Here is our target, a YlxR family protein from Agrococcus: MRTCLGCRKREAPSELLRLVARAGFATADQRRRLPGRGAWVHPTAECLAKAEPRLRRALKSDALDTSHLREYAELDSTESQNEGMKHTMDN

And here is the nanobody we start from, numbered straight along its chain: QVQLVESGGGLVRTGGSLRLSCAASGSDVSIILAKWYRQAPGLQREWIATINYFGDTAYASSVEGRFTGSRENEETVYLYLNNLEPEDTAVYYCEVRIAGRGRSYWGQGTQVTVSS

The site takes in the target's helical residues H68, E71 and Y72 and the loop running on from A73. The nanobody meets the helix with I32 in CDR1 and R97 in CDR3, while CDR2 lies along Y72, A73 and L75. Every structure here is model-generated, and every effect on binding is computed from those structures rather than measured. Mutations are always in the nanobody, and we compare each variant with the best design so far, the baseline.

We begin with Y53N and R101N, which together appear severely detrimental to predicted binding. In CDR2, Y53 rests against the target's A28, Q30 and Y72 and shares a backbone hydrogen bond with Y72, whereas R101 in CDR3 only grazes the target. The variant cannot be placed reliably. Losing the ring's nonpolar surface is a plausible cause, but we cannot separate the mutations. We keep neither.

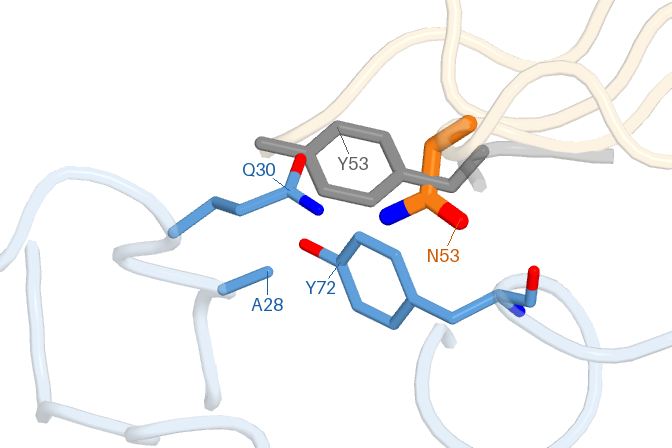
Y53N, overlaid on the baseline pose near target A28, Q30 and Y72, with the old side chain gray, the new one orange and target residues blue. Throughout, dashed lines are the polar contacts of just the one model drawn; the description keeps to bonds found in a majority of the models.

Next comes A99H, in CDR3. From what the model says, it likely enhances binding. Alanine hardly reaches the target's H68, while histidine settles against both H68 and T27. The ring presumably fills space that a methyl group leaves empty. H99 joins the baseline.

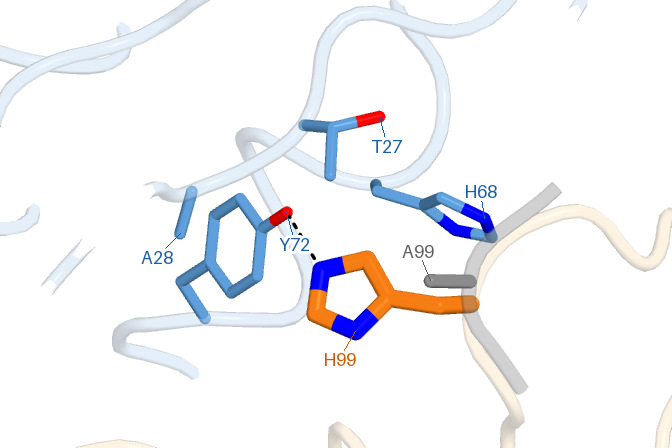
A99H with target T27, A28, H68 and Y72.

The N52Q and Y105R substitutions sharply reduce predicted affinity. N52, in CDR2, touches the target's Y72, A73 and L75 and hydrogen-bonds to the backbone of A73. Y105, in CDR3, has no lasting contact. No trustworthy pose emerges for the variant. Glutamine's extra carbon may push the amide past its partner, though the arginine could also contribute. The baseline stands.

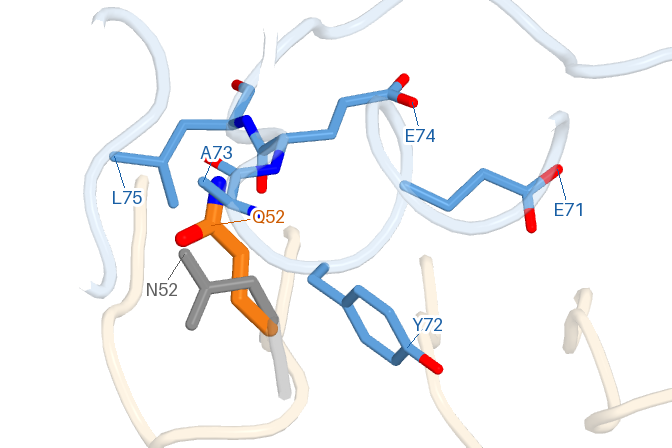
N52Q, overlaid on the baseline pose beside target E71 through L75.

Now take I32F with Y53L. The pair appears beneficial to binding in the model. F32 meets the same target residues as isoleucine, H68, E71 and Y72, with a broader, aromatic face. L53 gives up the target's A28 but keeps Q30 and Y72, including the backbone hydrogen bond. So position 53 can do without a ring, although we cannot say which mutation brings the gain. Both are carried forward.

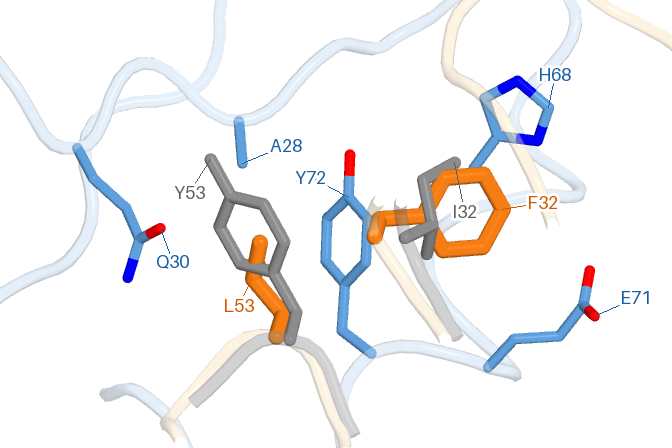
I32F and Y53L with target A28, Q30, H68, E71 and Y72.

What about S104T, in CDR3? The model suggests it likely has no effect on binding. Serine brushes the target's S80, N82 and E83, and threonine brushes S80 and Q81. The nanobody's E95 also loses its contact with S80, at no evident cost. This looks like a loose edge of the interface, and we keep serine.

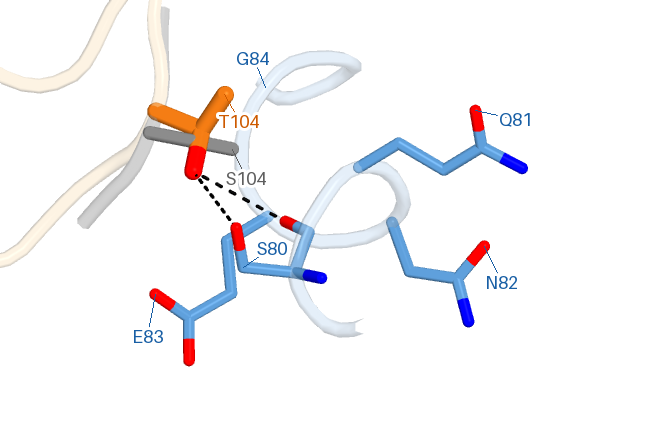
S104T beside target S80 through G84.

The F32K substitution greatly reduces computed affinity. Phenylalanine lies across the target's H68, E71 and Y72, and with lysine the model finds no dependable arrangement. You might expect a positive charge to suit E71, but the nanobody's R97 already pairs with it. I infer that this spot needs nonpolar bulk, which both isoleucine and phenylalanine supply. F32 stays.

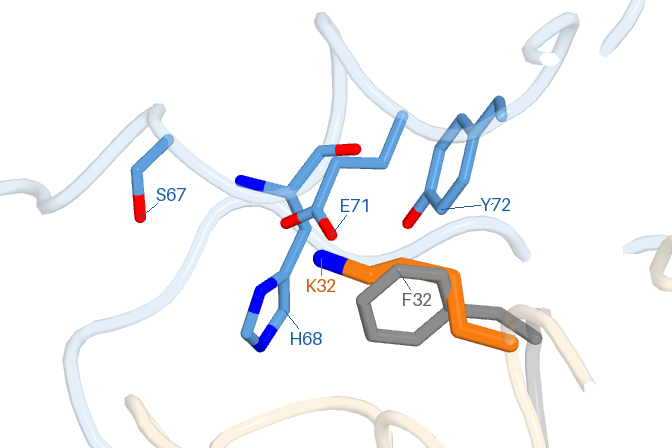
F32K, overlaid on the baseline pose near target S67, H68, E71 and Y72.

Then we have F54S with G100A, a combination that appears strongly detrimental to predicted binding. F54, in CDR2, nestles among the target's L17, P43, L48, Y72 and A73, a largely hydrophobic patch. Serine merely skims Q30 and P43. Its neighbors suffer too: N52 stops resting against Y72 and A73, and L53 loses its backbone bond to Y72. In CDR3, glycine's backbone bond to the target's H68 gives way to faint contacts from alanine. Vacating the hydrophobic patch seems the likelier cause, and the baseline is unchanged.

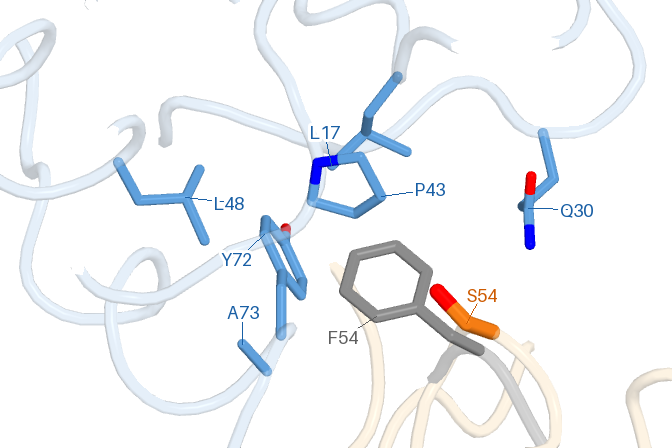
F54S with target L17, Q30, P43, L48, Y72 and A73.

Let's pair D56E with S104T. Going by the model, they likely leave binding much as it is. In CDR2, glutamate leans on the target's L75 just as aspartate does, so the extra length finds no new partner. T104 has no persistent contact, and the nanobody's E95 again lets go of the target's S80. Neither mutation is retained.

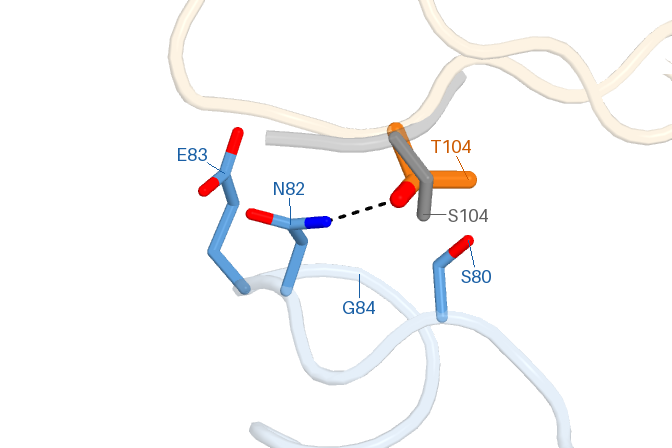
S104T near target S80, N82, E83 and G84.

The G100E substitution is about neutral with respect to predicted affinity. Glutamate preserves the backbone hydrogen bond to the target's H68, adds contacts with R22, A23 and F25, and forms a salt bridge with R22. The contacts alone don't explain why this brings no gain. Perhaps stripping water from the charges costs as much as pairing them returns. The baseline keeps glycine.

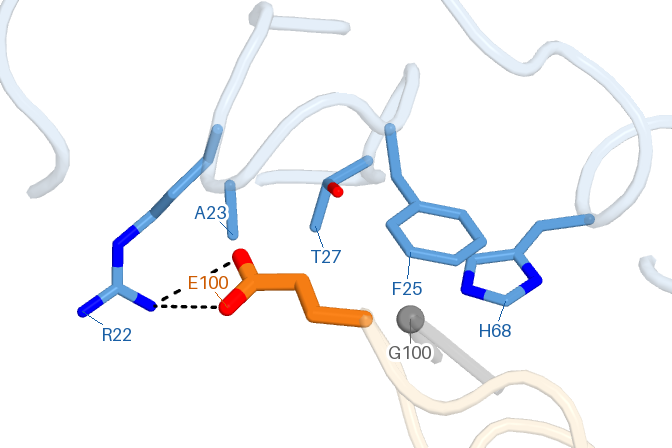
G100E with target R22, A23, F25, T27 and H68.

Consider L53S with H99A, which appears highly detrimental to binding in the model. In this baseline, L53 sits against the target's Q30 and Y72, and H99 touches T27 and hydrogen-bonds to Y72. Shrinking both leaves no credible pose. H99A undoes an earlier gain, and serine echoes the small polar asparagine we tried at 53. Both may matter, since each withdraws a side chain from Y72. We discard the pair.

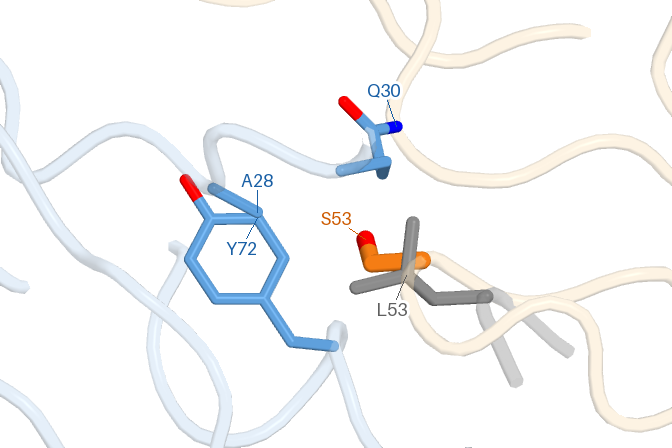
L53S with target A28, Q30 and Y72.

We turn to N52F and G100L. From what the model says, they likely diminish binding a great deal. N52 here hydrogen-bonds to the backbone of the target's A73 and E74, G100 bonds to H68, and the variant has no convincing placement. Phenylalanine cannot make asparagine's side-chain bonds and needs more room. Since position 100 accommodates glutamate, I suspect position 52, though leucine is not tested alone. Again the baseline holds.

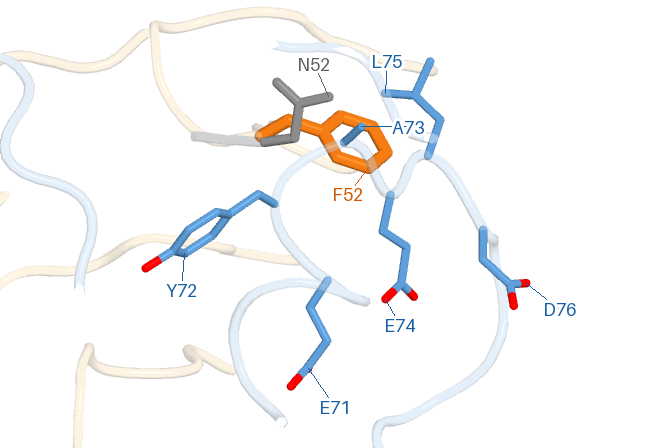
N52F, overlaid on the baseline pose beside target E71 through D76.

The D56E and G100S substitutions leave predicted affinity essentially unchanged. E56 still touches the target's L75. S100 keeps the backbone bond to H68 and adds hydrogen bonds to T27 and the backbone of R22, while the nanobody's R101 gains a backbone bond to H68. These new bonds may simply replace bonds to water. We carry neither mutation forward.

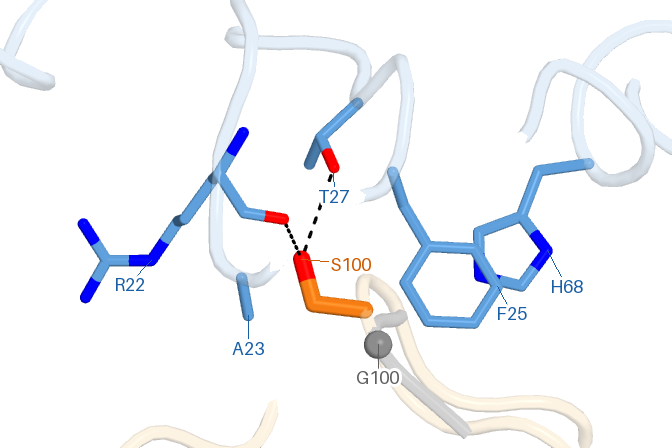
G100S with target R22, A23, F25, T27 and H68.

Over in CDR1, D28R appears detrimental to predicted binding. Aspartate only just reaches the target's R22, and arginine puts a positive charge close to that positive side chain. Repulsion is the natural reading, so even a marginal position can exact a price. D28 stays.

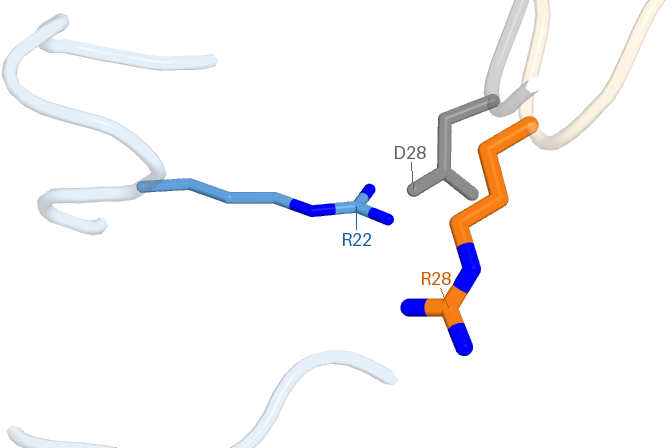
D28R beside target R22.

Staying in CDR1, we try D28E with K35H. The model says they likely diminish binding substantially. K35 forms a salt bridge with the target's E74 and hydrogen-bonds to the backbone of D76 and T78. Histidine, shorter and mostly uncharged, holds no stable contact, and neither does E28. The nanobody shifts, picking up some contacts, but its L33 leaves the target's E74, and its framework residues Y37 and R45 leave E79. Lysine probably anchors this acidic loop, although D28E is not ruled out. We keep the baseline.

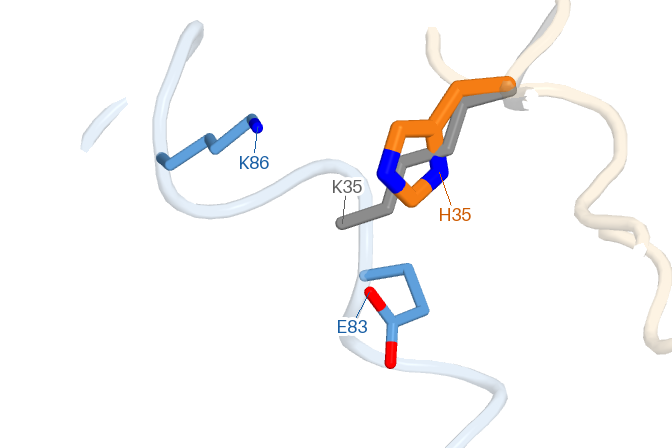
K35H near target E83 and K86, with the earlier nanobody overlaid on the new pose.

Back in CDR3, the G100A and G102R substitutions enhance predicted affinity. A100 retains the backbone bond to the target's H68 and adds contact with F25. At 102, glycine's backbone bond to the target's N82 is traded for an arginine that lies against F25 and forms a salt bridge with D65. Arginine can offer both nonpolar surface and charge, but the credit belongs to the pair. Alanine's presence here also strengthens our earlier suspicion of F54S. Both mutations enter the baseline.

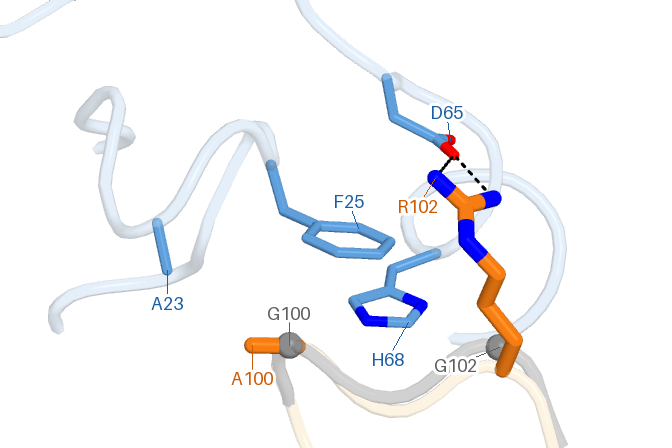
G100A and G102R with target A23, F25, D65 and H68.

Now F32Q with R97K, which appears very detrimental to binding in the model. Q32 leaves the target's H68 and E71, touching T27, A28 and Y72 and hydrogen-bonding to the backbone of A28. K97 contacts E71 and Y72 but lacks arginine's salt bridge to E71. The nanobody moves, and despite some new contacts, its K35 loses the bridge to the target's E74 and its F54 comes off Y72. Either mutation could loosen the hold on the helix, and we keep neither.

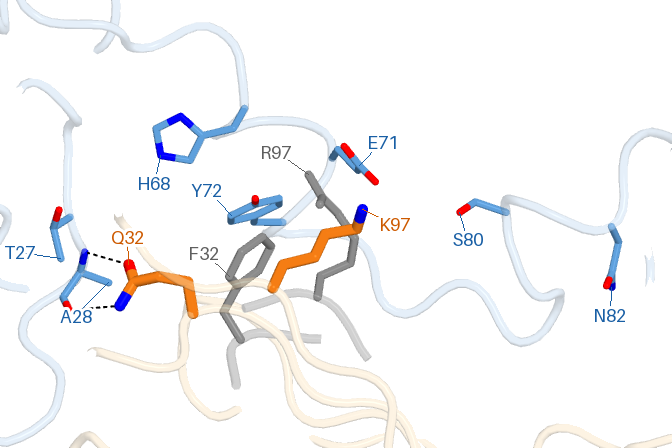
F32Q and R97K with target T27, A28, H68, E71, Y72, S80 and N82.

That leaves the best design, which carries I32F, Y53L, A99H, G100A and G102R. It is predicted to bind far better than the start, with a confidently modelled interface.

Here is its sequence: QVQLVESGGGLVRTGGSLRLSCAASGSDVSIFLAKWYRQAPGLQREWIATINLFGDTAYASSVEGRFTGSRENEETVYLYLNNLEPEDTAVYYCEVRIHARRRSYWGQGTQVTVSS

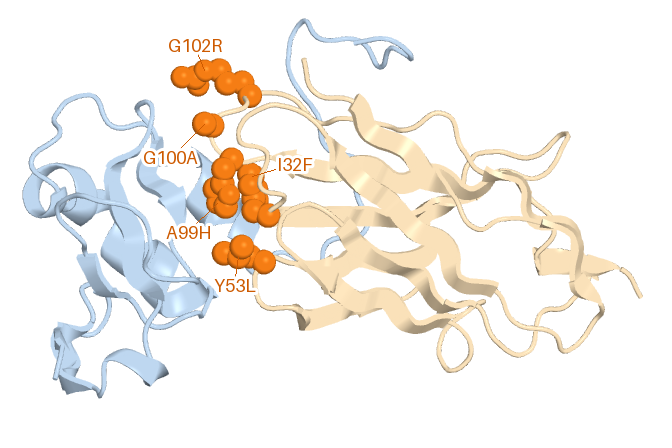
The whole final complex, with the target pale blue, the nanobody pale orange and the side chains that differ from the start as orange spheres.

So what does this target want? The predictions favor surrounding its Y72 with nonpolar side chains: phenylalanine at nanobody positions 32 and 54, and leucine at 53. They favor histidine at 99, reaching the target's T27 and Y72, and a compact asparagine at 52 to bond with the target's backbone. Around that core, they favor positive charges facing acidic target residues, with K35 at E74, R45 at E79, R97 at E71 and R102 at D65, the last accompanied by A100 against F25.

Positions 56 and 104 tolerate conservative changes, and extra polar contacts from 100 bring no predicted gain. The predictions argue against lysine at 32 and arginine at 28, near the target's R22. With less certainty, because these mutations come in pairs, they also argue against glutamine at 32, small polar residues at 53 or 54, larger ones at 52, and replacing K35 or R97.